# Nanobody design against regulatory protein RecX

Target, RecX: MEDHQLSKSLQSIGKSCFVKNFELFSDAAISDLDAMQFLMDDQGYEQTGARTRVREGRRIIESGRAKDALKIIADARLEDSTLADKAYRLSL

Starting nanobody, numbered sequentially along the chain: QVQLQESGGGLVQAGGSLRLSCAASGNISSIGLMGWYRQAPGKEREFVAGILGDGTLYADSVKGRFTISRDNAKNTVYLQMNSLKPEDTAVYYCAARLEGSVGYYWGQGTQVTVSS

Folding the sequences together gives this model.
Amino acid sequence: MEDHQLSKSLQSIGKSCFVKNFELFSDAAISDLDAMQFLMDDQGYEQTGARTRVREGRRIIESGRAKDALKIIADARLEDSTLADKAYRLSL
Amino acid sequence: QVQLQESGGGLVQAGGSLRLSCAASGNISSIGLMGWYRQAPGKEREFVAGILGDGTLYADSVKGRFTISRDNAKNTVYLQMNSLKPEDTAVYYCAARLEGSVGYYWGQGTQVTVSS
Repeated sequence: MEDHQLSKSLQSIGKSCFVKNFELFSDAAISDLDAMQFLMDDQGYEQTGARTRVREGRRIIESGRAKDALKIIADARLEDSTLADKAYRLSL
Repeated sequence: QVQLQESGGGLVQAGGSLRLSCAASGNISSIGLMGWYRQAPGKEREFVAGILGDGTLYADSVKGRFTISRDNAKNTVYLQMNSLKPEDTAVYYCAARLEGSVGYYWGQGTQVTVSS
């Protein structure tokens, strides 16, 4: 995955969504459908948006670019301090 | 290290209920995803239910019948299993995943047997 593809994928997911749901996206035992349903039920995404986010979030991780994505998020300094701290911890 | 101790398994008639508990100890401040997996004889281990942040997620096969909850003061996760079916017969494993880790810590498992 090239740097411009990573940036576009991260824009499609949203920085907060990627870091908040990192454990969900990175657990292969959780199906795409169950992950989508969690995003819809817990975080209010519509079906199409949830599908895109699961697909793109897992694509970043499966391509080996997760650390780079987390460094981008940490440098962006999210307003939610809990998520900003999590991004920093995961980027190390 | 994280240590996980399951309890609450047993033999129950179809339509009955059981409640599983999983107490976590050790270096637990960094647990990200915690939940339950199960494995029936001759089958692969499968996801059942989990807690991420304040949210809960369920495998489709248990939705509406099983409820996961957490007591943060006791560092314990519960799985309330209602309307049990013979297909729910399995060893149930508690699992925890630390933030930033790819690995799981697993409990030793507790047997749930649902007779018809």

All structures and outcomes here are computed from models of the binding interface, not measured.

## CDR2 and the hydrophobic patch

The first design makes the CDR2 mutation L57I, which is predicted to be helpful. Leucine rests against target I30 and F38, and isoleucine keeps both while also reaching target L24. Branching closer to the backbone probably suits this hydrophobic patch. This design becomes the template, the base for further mutations.

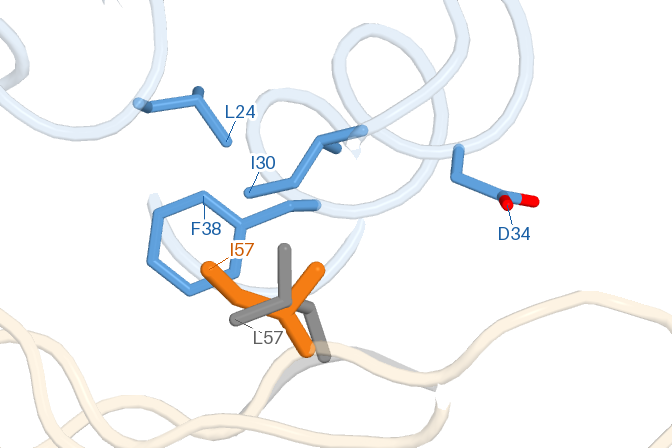
L57I beside target L24, I30, D34 and F38, with the old side chain gray, the new one orange and target residues blue. Throughout, dashed lines are the polar contacts of just the one model drawn; a bond that most other predictions lack is treated as absent in the text.

With I57M at the same position, the modelled interface deteriorates. Methionine still meets target L24 and F38 but loses I30, suggesting that a flexible, unbranched chain fills the patch less well. The template keeps I57.

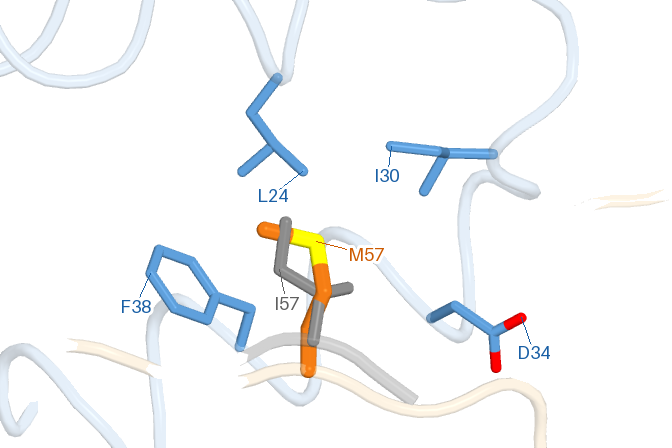
I57M with target L24, I30, D34 and F38.

## CDR3 near target R89 and D27

G100S, in CDR3, is predicted to boost binding. Glycine only grazes target F22, E23 and L90, whereas serine settles against target R89. That firmer contact may outweigh the loss of a backbone hydrogen bond between binder D60 and target D34. S100 joins the template.

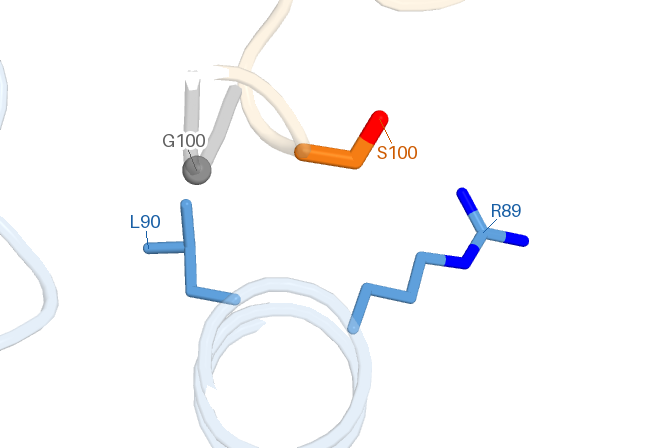
G100S with target R89 and L90, the old binder laid onto the new pose.

Further along CDR3, Y104R leaves the modelled interface about as good as before. The tyrosine's hydrogen bond to target D27 becomes a salt bridge, while binder R97 trades its hydrogen bond to target S26 for simple packing. Gain and loss may cancel, and the template retains Y104.

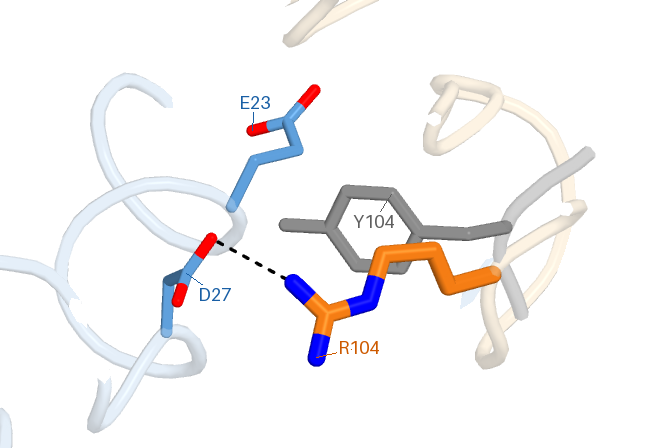
Y104R with target E23 and D27.

## CDR1 and the neighbouring loops

Pairing G32Q in CDR1 with V102L in CDR3 is predicted to be very harmful. Binder G32 lightly brushes target E23 and binder V102 lies against target F22, but neither replacement holds a steady contact. Binder L33, L52 and R97 also lose their packing against E23. The larger side chains may displace the loops, though neither mutation can be blamed separately. Both are dropped.

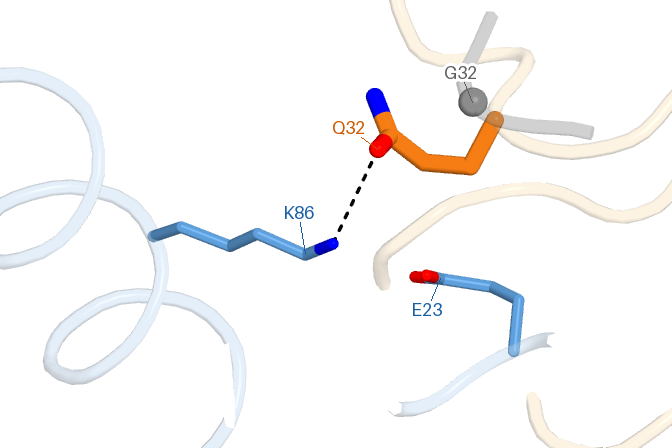
G32Q with target E23 and K86.

The CDR1 mutation I28V is predicted to be harmless, with no real gain. Neither side chain has a lasting contact with RecX, which probably explains the indifference. The template is unchanged.

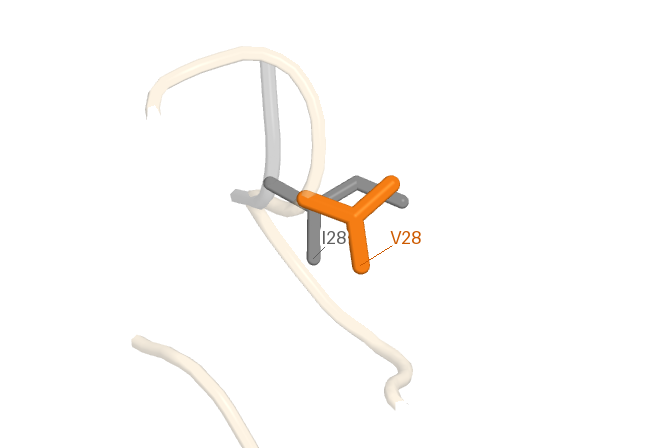
I28V, with no target residue close enough to be drawn.

G55M, in CDR2, is predicted to diminish binding sharply. The glycine sits just within reach of target F38 and D42, and with methionine the nanobody can no longer be placed reliably on RecX. There may be no room for a side chain, or the loop may need glycine's backbone freedom. G55 stays.

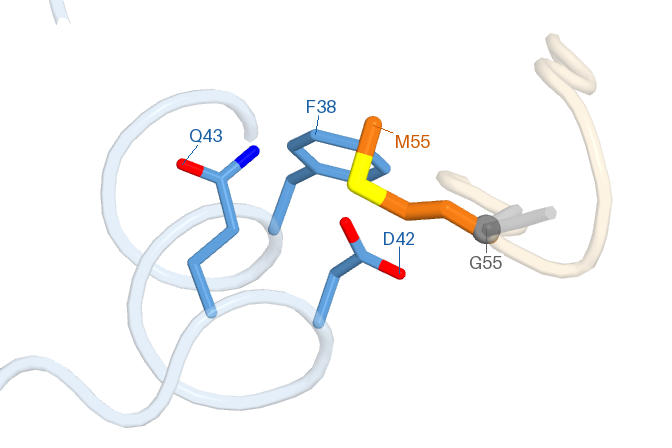
G55M laid onto the earlier design's pose, with target F38, D42 and Q43.

## The acidic surface at target E23 and D27

When M34I in CDR1 is combined with Y104R in CDR3, the modelled interface improves. Binder residue 34 has no steady target contact in either form, and R104 again replaces a hydrogen bond to target D27 with a salt bridge. Binder R97 now packs against target S26 and shifts its hydrogen bond to that residue's backbone. Binder I57 gains target D34, while binder S100 loses target R89.

Because Y104R alone makes little difference, M34I appears to contribute, either by itself or together with the arginine, perhaps by adjusting how the loops sit. Both mutations enter the template.

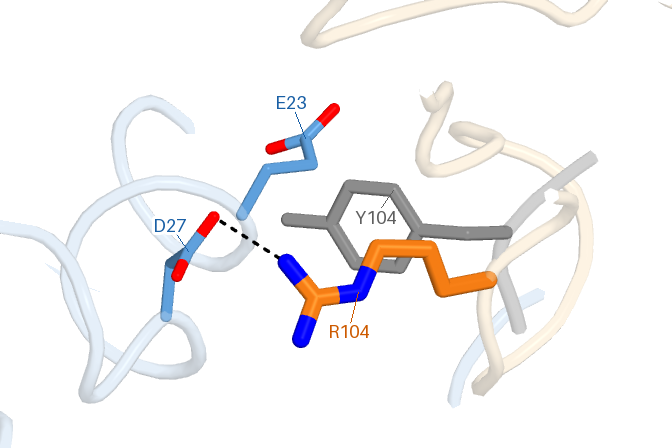
Y104R, in the design that also carries M34I, with target E23 and D27.

Next door in CDR1, L33I is predicted to be strongly harmful. Both isomers lie against target E23, but binder R97 loses its hydrogen bond to the target S26 backbone, along with its packing and salt bridge at target D27. The shape of residue 33 seems to matter for holding that arginine in place. The template keeps L33.

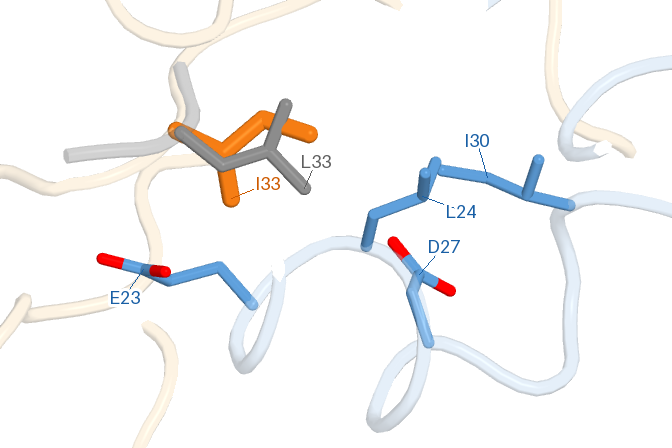
L33I with target E23, L24, D27 and I30.

The CDR3 mutation R97F is predicted to diminish binding. Phenylalanine keeps the packing against target E23 and S26 and adds F22, but it cannot supply arginine's hydrogen bond to the S26 backbone or its salt bridge to D27. Binder I57 also loses target D34. An aromatic ring appears a poor exchange for a positive charge on this acidic surface, and R97 remains.

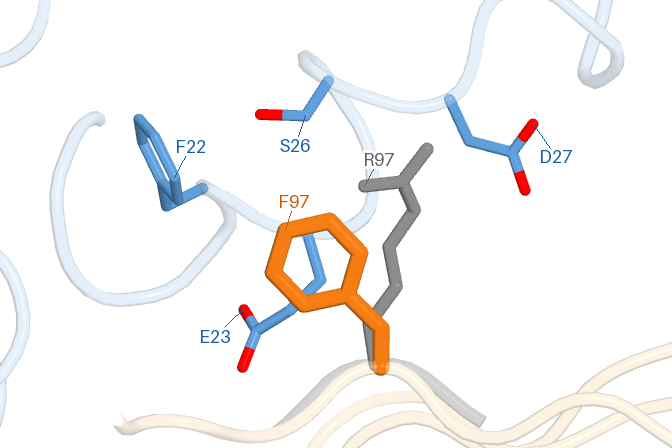
R97F with target F22, E23, S26 and D27.

## The loops facing target F38 and E23

T56R, in CDR2, is predicted to be neutral. Threonine and arginine alike only skim target F38, and the new charge finds no partner. Binder I57 loses target D34 here too, apparently at little cost. The mutation is not carried forward.

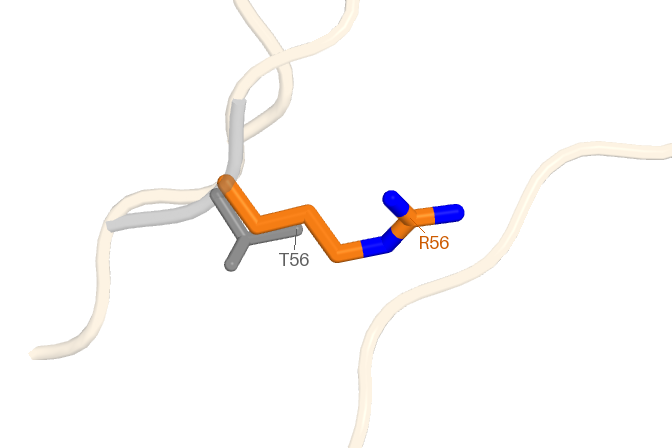
T56R, with no target residue near enough to be shown.

With L33Y in CDR1, the modelled interface deteriorates badly. Tyrosine touches target E23 as leucine does, but binder R97 stops packing against target S26 and D27, and its hydrogen bond to S26 moves off the backbone. As with isoleucine, the damage seems to pass through R97. The template again keeps leucine.

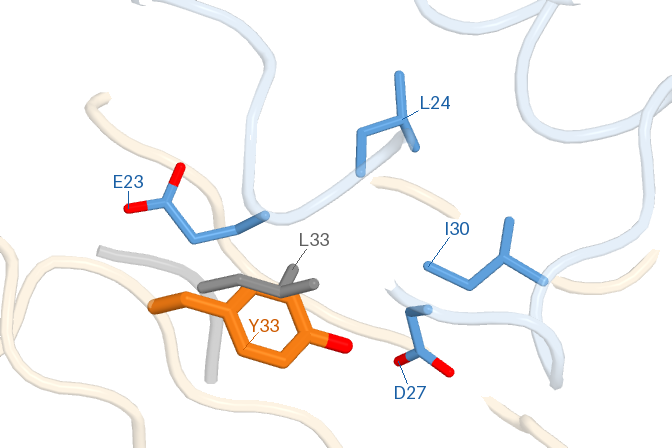
L33Y with target E23, L24, D27 and I30.

A design carrying T56I in CDR2 and R97E in CDR3 is predicted to diminish binding severely. In the template, T56 is marginal to target F38, while R97 engages target E23, S26 and D27. The variant has no dependable placement, so its contacts cannot be read. Repulsion between the new glutamate and the acidic surface is a plausible cause, although T56I is not tested alone. Neither mutation is kept.

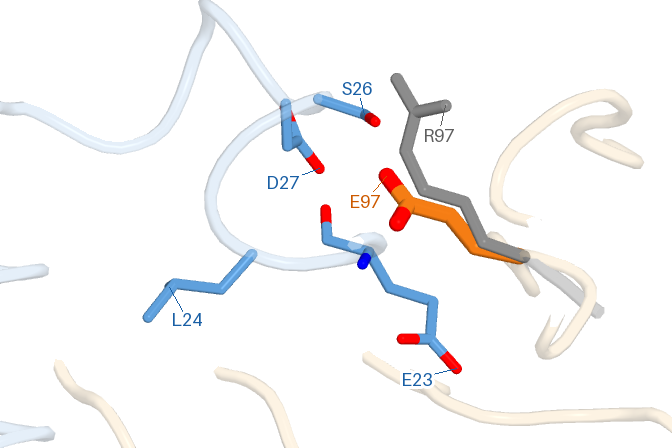
R97E laid onto the earlier design's pose, with target E23, L24, S26 and D27.

Together, I57F in CDR2 and L98K in CDR3 are predicted to be very harmful. Phenylalanine holds target I30 and F38 and exchanges D34 for L24. Binder L98 faintly touches target E23 and L90, and lysine grazes only E23. Elsewhere, binder R97 loses its packing and salt bridge with target D27, and binder V102 leaves target F22. Either the bulkier ring or the new charge could be unsettling CDR3, and the template stands.

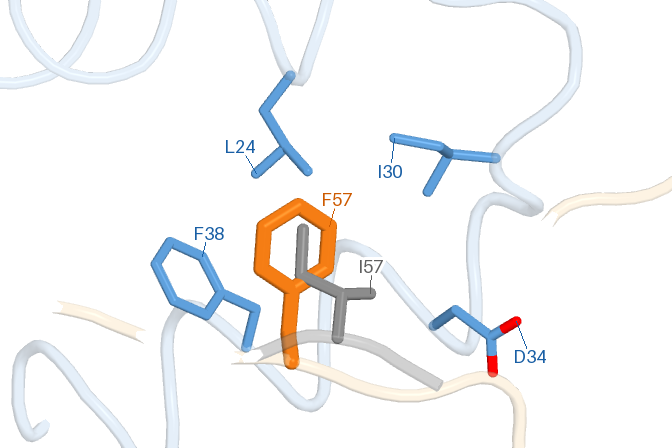
I57F with target L24, I30, D34 and F38.

I57L and R104Y restore two starting residues, and the modelled interface deteriorates. Leucine keeps target I30 and F38 but loses D34, and tyrosine offers target D27 a hydrogen bond in place of the salt bridge. Binder R97 loses its packing against target S26 and D27, and its hydrogen bond to S26 leaves the backbone. Binder S100 regains target R89, apparently without making up the difference. The loss cannot be divided between the two reversions, and I57 and R104 stay.

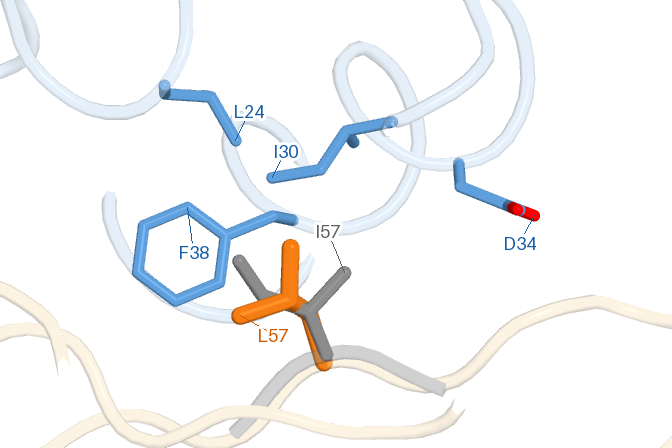
I57L with target L24, I30, D34 and F38.

Combining G32E in CDR1 with R104H in CDR3 is predicted to diminish binding greatly. Where glycine scarcely meets target E23, glutamate presses against it, like charge to like charge, while forming a salt bridge with target K86. Histidine makes only a hydrogen bond to target D27, and binder R97 loses its salt bridge there as well. Binder I57 slips from target D34.

There are gains: binder K63 pairs with target D41, and binder E99 moves away from target E23 and meets L90. They seem not to compensate for the weakened charge pairing at D27, though the two mutations cannot be judged separately. Neither is adopted.

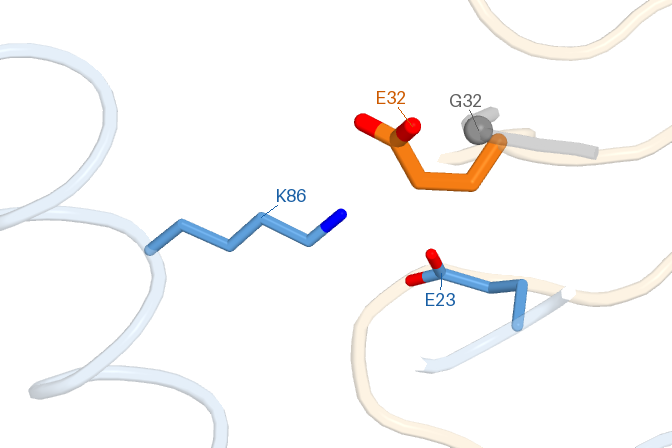
G32E with target E23 and K86.

## The whole interface

The best design carries M34I, L57I, G100S and Y104R. Its interface is modelled with confidence, and it is predicted to bind far better than the starting nanobody.

Final sequence: QVQLQESGGGLVQAGGSLRLSCAASGNISSIGLIGWYRQAPGKEREFVAGILGDGTIYADSVKGRFTISRDNAKNTVYLQMNSLKPEDTAVYYCAARLESSVGRYWGQGTQVTVSS

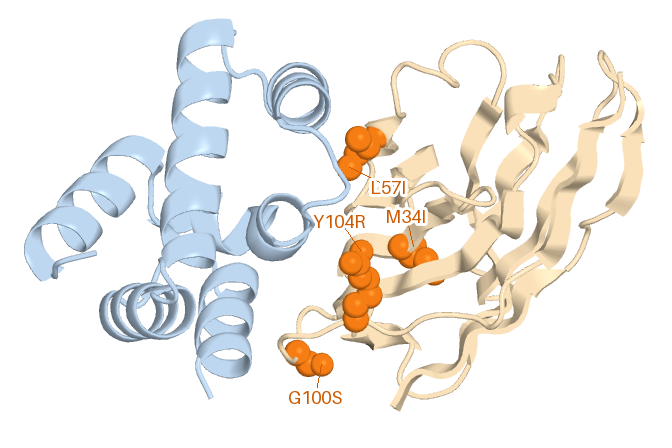
The final complex, with RecX pale blue, the nanobody pale orange and side chains that differ from the start as orange spheres.

The predictions favor positive charge facing target D27. Binder R97 is central, pairing with D27 and hydrogen bonding to the target S26 backbone. Binder R104 adds a salt bridge to D27, but the design improves only when I34 accompanies it.

Around these charges, the models prefer closely fitting hydrophobic side chains. Isoleucine is favored at binder position 57, against target I30, D34 and F38. Leucine is favored at 33, where it lies against target E23 and appears to support R97. Binder Y37 and F47 cover target D27, A29 and I30, binder L52 spans target E23 and F38, and binder V102 meets target F22. Binder K63 forms a salt bridge with target D34. Serine is preferred to glycine at 100, though its contact with target R89 does not persist.

The predictions argue against replacing binder R97, reshaping L33, or putting methionine at 55 or 57. Larger residues at binder G32 also warrant caution, although they appear only in paired mutations. Peripheral changes such as I28V and T56R offer little, and new contacts elsewhere are not expected to repay the loss of R97's hold on target D27.